# Interface edits in an antibody Fv against an XRE family transcriptional regulator

Target sequence: MANKSEITTYREEHDRMSLEEFGKLFTPPVDKSTVMRWERGNITPRRAIEIEAVTGIKRHALLPEFFGISEAAE

Starting Fv: VH: QVQLVQSGAEVKKPGASVKVSCKASGYTFIDSVIHWVRQAPGQGLEWMGRIFIIVDIPKYAPRLQDRVTMTRDTSTSTVYMELSSLRSEDTAVYYCARESEDTLAYWGQGTTVTVSS VL: DVVMTQSPLSLPVTLGQPASISCKSSQSLVKFSRWIYDNWFQQRPGQSPRRLIYEASKRDSGVPDRFSGSGSGTDFTLKISRVEAEDVGVYYCMQEVGPLSTFGQGTRLEIK

Backbone model:
Amino acid sequence: MANKSEITTYREEHDRMSLEEFGKLFTPPVDKSTVMRWERGNITPRRAIEIEAVTGIKRHALLPEFFGISEAAE
Amino acid sequence: QVQLVQSGAEVKKPGASVKVSCKASGYTFIDSVIHWVRQAPGQGLEWMGRIFIIVDIPKYAPRLQDRVTMTRDTSTSTVYMELSSLRSEDTAVYYCARESEDTLAYWGQGTTVTVSS
Amino acid sequence: DVVMTQSPLSLPVTLGQPASISCKSSQSLVKFSRWIYDNWFQQRPGQSPRRLIYEASKRDSGVPDRFSGSGSGTDFTLKISRVEAEDVGVYYCMQEVGPLSTFGQGTRLEIK
Repeated sequence: MANKSEITTYREEHDRMSLEEFGKLFTPPVDKSTVMRWERGNITPRRAIEIEAVTGIKRHALLPEFFGISEAAE
Repeated sequence: QVQLVQSGAEVKKPGASVKVSCKASGYTFIDSVIHWVRQAPGQGLEWMGRIFIIVDIPKYAPRLQDRVTMTRDTSTSTVYMELSSLRSEDTAVYYCARESEDTLAYWGQGTTVTVSS
Repeated sequence: DVVMTQSPLSLPVTLGQPASISCKSSQSLVKFSRWIYDNWFQQRPGQSPRRLIYEASKRDSGVPDRFSGSGSGTDFTLKISRVEAEDVGVYYCMQEVGPLSTFGQGTRLEIK
């Protein structure tokens, strides 16, 4: 299904990283409830850019409605 | 129109550092991601790293991470690349480039850095 | 590290004939269900690189339609249907599937 968060996938691929551990990748650290909201798609555009910069998860995969549209979107 | 204008040529001795600037215009600088790519004489392109301007977070190629620093100044719309402990193999043209459509759409004119004793 | 391997590295072509350049990646460049992170650049003699193709097959603005890109997974191709004198230069594939980008070695296209 297309609804699984790429953050969830990232955590699974990194030794089953917990929500709390994922939040600690950021400066200042982000609490697990905020990470949980991100996994549900509640991410601002600025935050999506920061997540990409820290983790490599592409911002257009986090917010396809905002970043996923190009000149020739498919 | 998007433009990236780089600082002029540099001649350096081994062991020195160089800082190349890349001034951006024609777009909203804060929203951009700027990459640095170098090309040694007669050689191919080598990706050095990138910086996400809005969050001020760089990511460097592993081969260079101990010697490269990328910074930005939002008040002047300028990105800087500094390479330390220069060696003769660092002689190259250094390019800055801006992302569009998730890849390097706009390129600076290049800055020649020559490292010689 | 994702390794990008181009072939051939040197490509002499007769004017008006087709040219084809292969790029193979050490990992799939398809991620997030549908996105393809293969890109192609042209560098004419004495010039900065220029983007030709992004997302494996999308031509950049101002790129002639004789240039086309194709491929998915690990195997990508840049084609020029009829080579013109202005096409002389070096062609690079590039991946951006992960946080670190890499270029292929380059293919030098020359008119024979």

The site on this XRE family transcriptional regulator centres on a helix running through R46 to T55, the loop G56 to K58, and the helical residues R59 to A61. In the starting design, CDR-H2 lies against the first of these segments, while CDR-L1 and CDR-L3 meet K58 and its surroundings. H:E99 of CDR-H3 forms a salt bridge with R59.

Binder residues carry the prefix H: or L: for the heavy or light chain, and target residues have no prefix. Numbering is sequential along each chain. All structures and binding outcomes here are computational predictions, not measured results.

## CDR-H2 and CDR-L3 along the helix and loop

The first candidate, H:F52→I in CDR-H2, scores far below the parent sequence, meaning the best design so far. The phenylalanine rests against I49, E52 and A53, whereas with isoleucine the model cannot place the binder reliably. Hydrophobicity alone seems insufficient, perhaps because a branched side chain cannot cover the helix as a flat ring does.

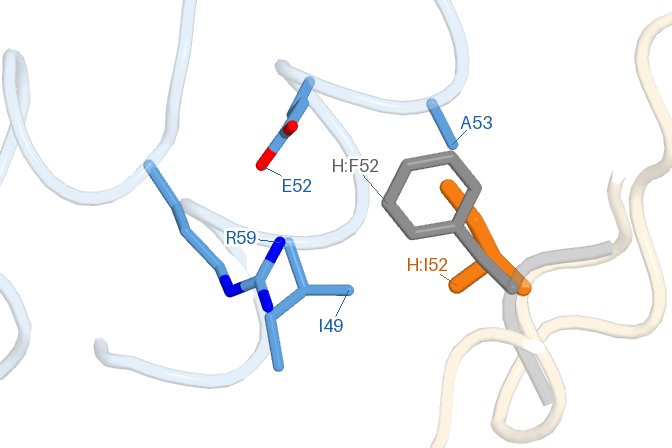
H:F52→I is laid onto the parent pose near target I49, E52, A53 and R59, with the old side chain gray, the new one orange and target residues blue. Only one of the repeated predictions is pictured each time, with dashes for its possible hydrogen bonds; only those that persist from model to model count as bonds in the text.

With H:I57→S, in the same loop, the Fv is far less likely to bind, by the model. Isoleucine packs against A53, and the serine candidate has no dependable pose. A small polar side chain probably leaves the alanine's methyl group without a nonpolar partner.

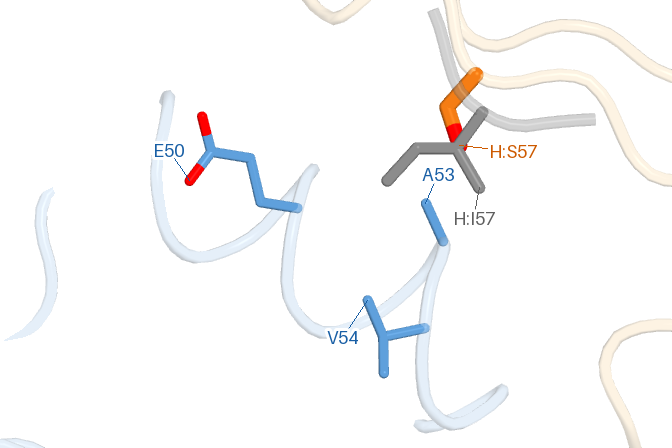
H:I57→S is shown with target E50, A53 and V54.

L:G98→P in CDR-L3 is predicted to bind more weakly. Glycine only grazes K58, while proline lies against G56. However, the pose shifts, L:F32 loses its packing with K58 and A61, and L:Y37 loses its hydrogen bond to H60. Proline restricts the backbone, and the new local contact may come at the price of moving CDR-L1 out of position.

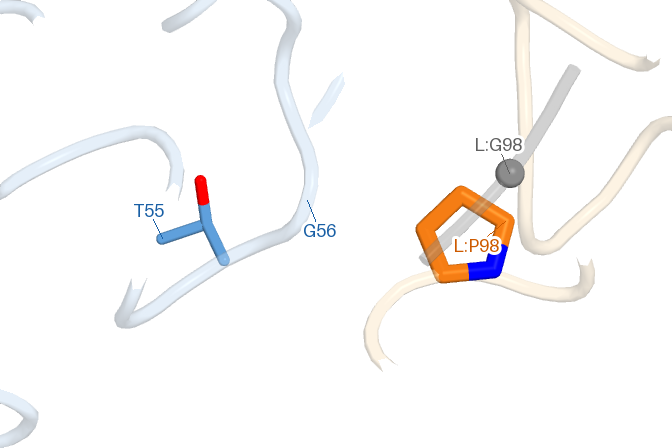
L:G98→P is shown beside target T55 and G56.

Back in CDR-H2, H:I57→Y scores below the parent sequence. Tyrosine keeps the contact with A53 and also reaches V54, so the contacts alone do not explain the decline. Together with the larger loss for serine, the result suggests that this position needs nonpolar bulk and prefers it in a compact, aliphatic form.

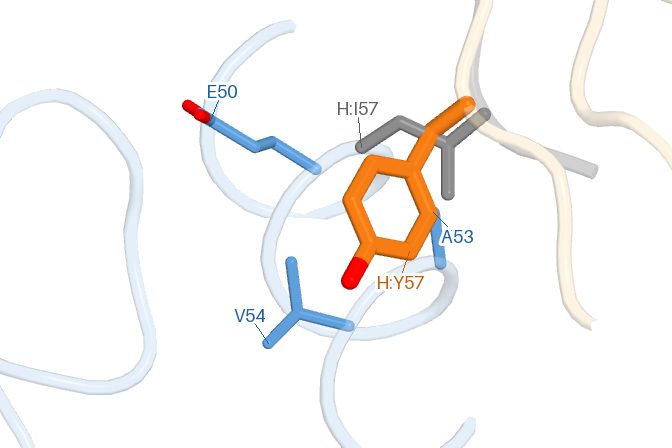
H:I57→Y appears with target E50, A53 and V54.

## CDR-L1 and CDR-H1 around target K58 to H60

The CDR-L1 edit L:Y37→F weakens predicted binding. Tyrosine lies against K58 and hydrogen-bonds to H60. Phenylalanine preserves the packing but lacks the hydroxyl for that bond, which is the likeliest cause of the loss. Across the interface, H:F52 also loses contact with I49.

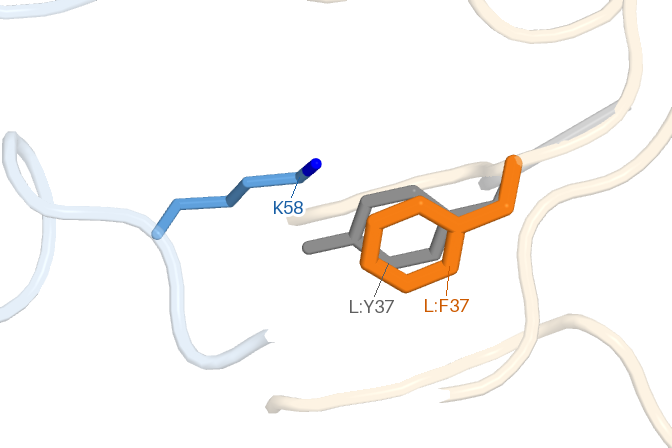
L:Y37→F is shown at target K58, with the parent binder laid onto the new pose.

H:V33→W in CDR-H1 scores far below the parent sequence. Valine makes only marginal contact with R59, and tryptophan leaves the model without a reliable complex. A residue that contributes little direct contact may still occupy a space too tight for a large ring.

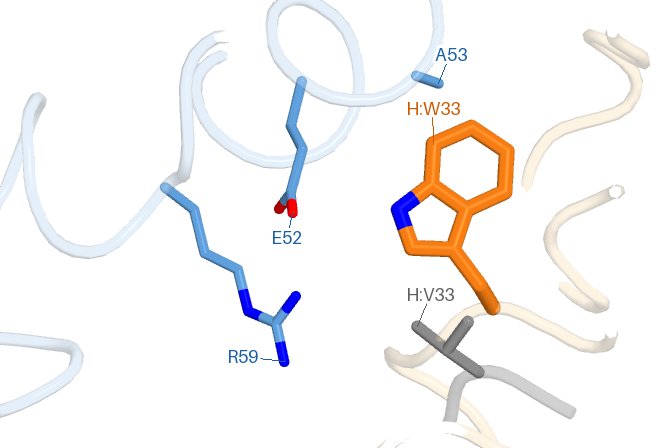
H:V33→W is shown with target E52, A53 and R59.

At the same position, H:V33→Y makes the Fv much less likely to bind, by the model. Valine's light touch on R59 again gives way to an uncertain pose. The two aromatic edits behave alike, which points to size as the problem, although neither yields a structure firm enough to confirm a clash.

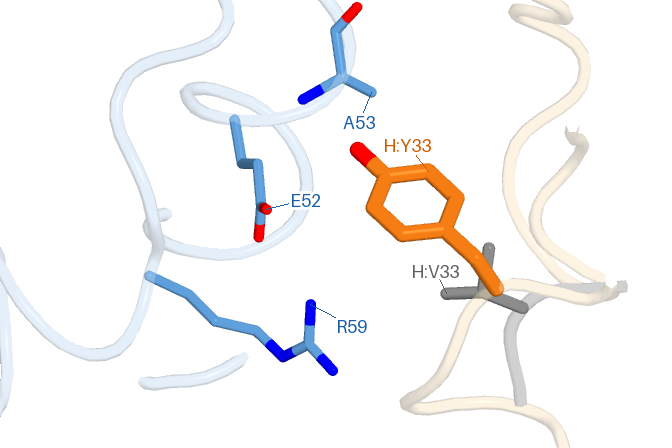
H:V33→Y appears beside target E52, A53 and R59.

The candidate carrying L:Y37→W is predicted to bind more weakly. Tryptophan stays against K58 but makes no hydrogen bond to H60. The pose shifts, and L:F32 loses K58 and A61. New salt bridges from L:R34 to E6 and from L:E96 to K58 apparently do not compensate. Both replacements of L:Y37 keep a ring and lose the bond, suggesting that the hydroxyl matters in this setting. The starting design remains the parent sequence.

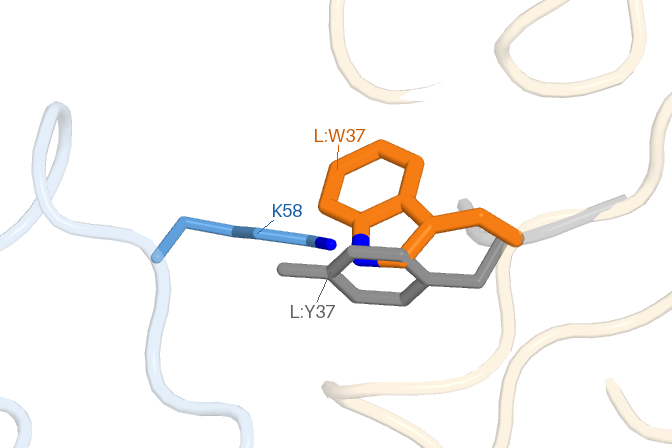
L:Y37→W is shown at target K58, with the parent binder superimposed on the new pose.

## CDR-L2, CDR-H3 and CDR-L1 near target H60 and the C-terminal tail

L:K58→E in CDR-L2 scores about level with the parent sequence and is not kept. Neither side chain holds a steady contact with the target, which probably explains why a charge reversal is tolerated. H:I57 gains packing against E50, without evident benefit.

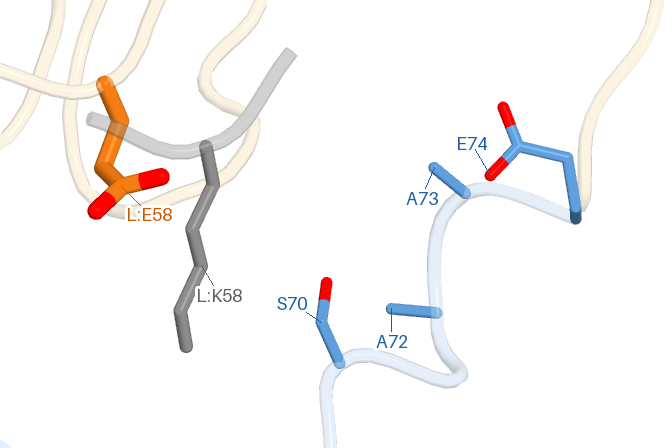
L:K58→E is shown with target S70, A72, A73 and E74.

H:D102→Y in CDR-H3 is predicted to bind more tightly, and this candidate becomes the parent sequence. Aspartate only brushes R59 and H60. Tyrosine packs against K58 and H60 and forms a hydrogen bond to the H60 backbone. An acid might seem suited to this basic stretch, but lysine's methylene chain and histidine's ring also offer surfaces for packing. Tyrosine probably gains by reaching those surfaces while supplying a polar contact as well.

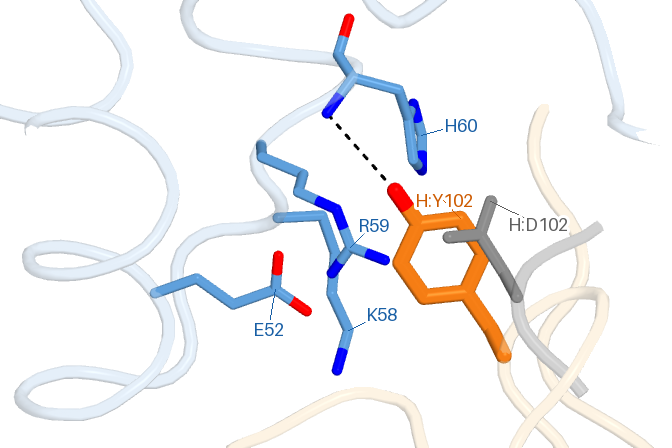
H:D102→Y is shown among target E52, K58, R59 and H60.

The neighbouring edit H:E101→Q leaves predicted binding essentially unchanged and is not carried forward. A faint contact with E71 is exchanged for a faint one with A72. Removing a negative charge near a target glutamate could relieve repulsion, but this position seems too loosely engaged for that to count.

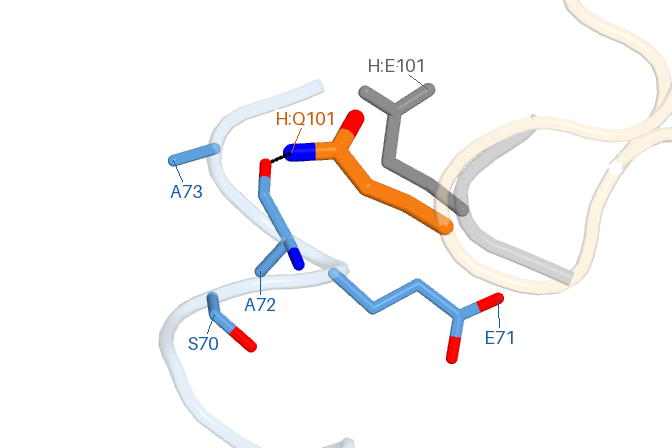
H:E101→Q appears with target S70, E71, A72 and A73.

With L:W35→R in CDR-L1, the Fv scores above the parent sequence, and the edit is retained alongside H:D102→Y. Tryptophan and arginine both lie against H60, so the contacts do not account for the gain. A flexible, charged side chain may be better solvated here while still covering the histidine, but that is conjecture.

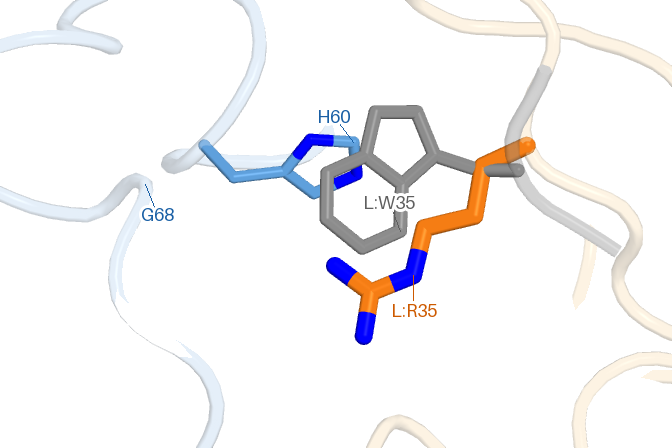
L:W35→R is shown beside target H60 and G68.

Applied to this updated parent sequence, H:E101→Q scores about the same and is set aside. Glutamate now just skims S70, and glutamine has no lasting target contact. The neutral result in both backgrounds suggests that the charge at this position matters little.

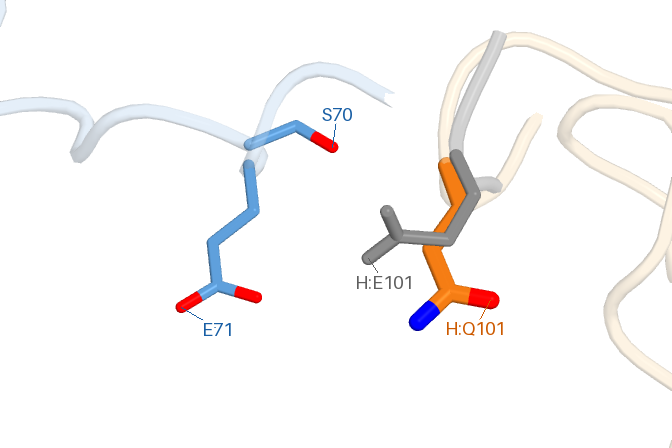
H:E101→Q is shown with target S70 and E71.

## CDR-L3 and CDR-H2 across target I49 to K58

L:E96→N in CDR-L3 makes the Fv more likely to bind, by the model, and joins the parent sequence. Both residues form a backbone hydrogen bond with K58, and the differences appear nearby. H:Y102 gains a hydrogen bond to H60, and L:F32 gains one through its backbone, while L:Y37 gives up its own. The shorter, neutral side chain may let the surrounding loops settle differently around the histidine. The L:Y37 bond thus appears dispensable when other groups take over its role.

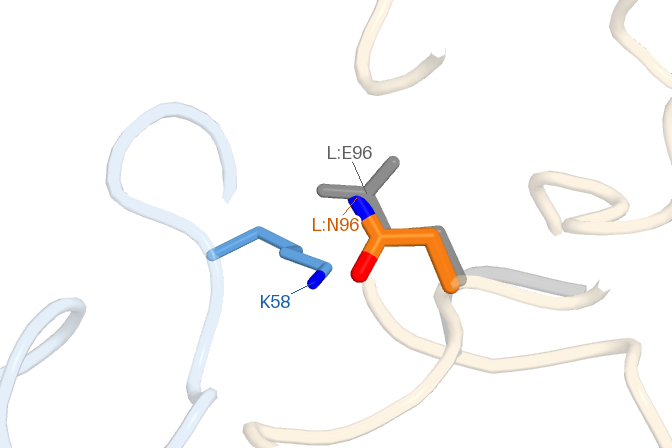
L:E96→N is shown next to target K58.

The CDR-H2 edit H:F52→R is predicted to bind far more weakly. The ring's packing with I49, E52 and A53 gives way to a complex the model cannot settle on. Arginine could in principle pair with E52, but like isoleucine it lacks the broad aromatic face that this patch seems to need.

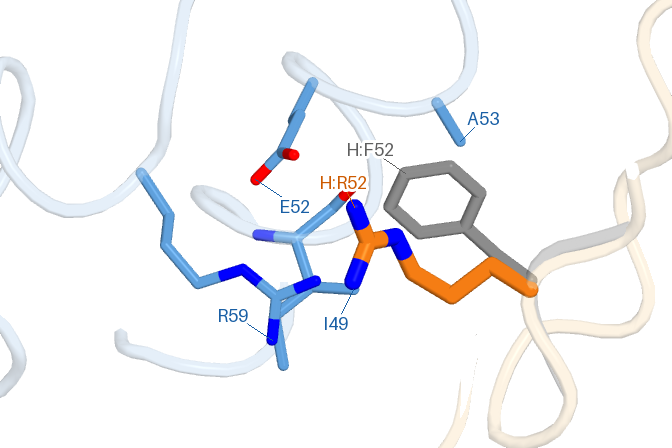
H:F52→R is laid onto the parent pose near target I49, E52, A53 and R59.

L:P99→T in CDR-L3 scores on a par with the parent sequence and is not adopted. Proline touches T55 and G56, whereas threonine keeps only T55 and L:F32 picks up G56. At V54, H:I57 loses its contact and H:K59 trades a hydrogen bond to the target backbone for packing. These small exchanges plausibly cancel out.

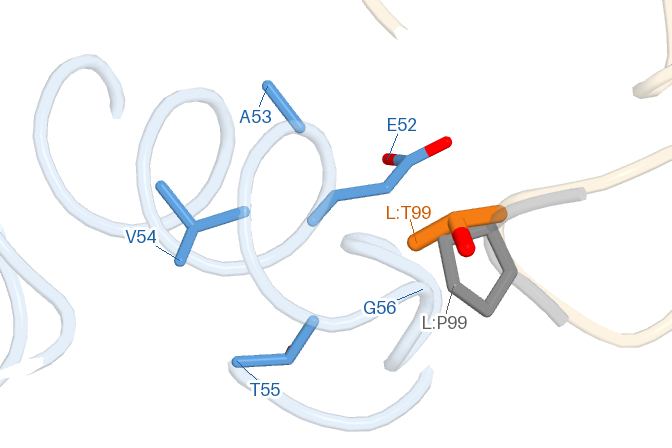
L:P99→T is shown along target E52, A53, V54, T55 and G56.

## The whole interface

The best design in the series carries H:D102→Y/L:W35→R/L:E96→N. It scores far above the starting design, and its interface is predicted with confidence.

Final Fv: VH: QVQLVQSGAEVKKPGASVKVSCKASGYTFIDSVIHWVRQAPGQGLEWMGRIFIIVDIPKYAPRLQDRVTMTRDTSTSTVYMELSSLRSEDTAVYYCARESEYTLAYWGQGTTVTVSS VL: DVVMTQSPLSLPVTLGQPASISCKSSQSLVKFSRRIYDNWFQQRPGQSPRRLIYEASKRDSGVPDRFSGSGSGTDFTLKISRVEAEDVGVYYCMQNVGPLSTFGQGTRLEIK

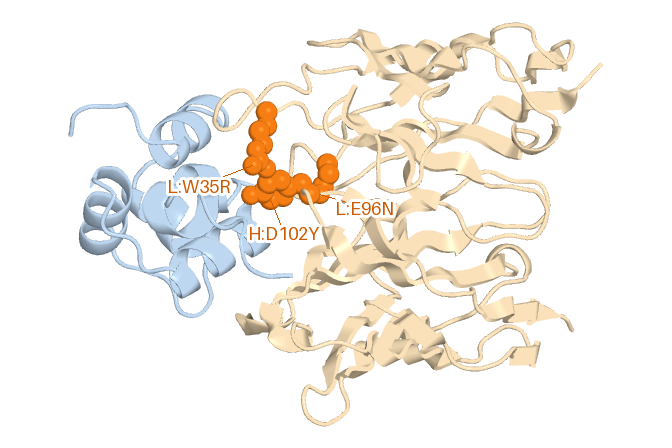
The final complex shows the target in pale blue, the binder in pale orange and the side chains that differ from the start as orange spheres.

Along the target helix, the predictions favor a closely fitted nonpolar surface. This means an aromatic ring at H:F52 over I49, E52 and A53, and a compact aliphatic side chain at H:I57 against E50, A53 and V54. H:I54 and H:V55 extend the packing, while H:R50 and H:K59 hydrogen-bond to the helix backbone, although no candidate tests these residues.

Around K58 and H60, the predictions favor packing combined with hydrogen bonds: tyrosine at H:102 and L:37, arginine over tryptophan at L:35, and neutral asparagine over glutamate at L:96. L:F32 spans E6, I57, K58 and A61, and L:K31 forms a salt bridge with E13. H:E99 ends up near the like-charged E52, a possible liability that remains untested.

The predictions disfavor replacing the ring at H:52, placing serine or tyrosine at H:57, adding aromatic bulk at H:33, and stiffening L:G98 with proline. They are largely indifferent to the edits tried at L:58, H:101 and L:99.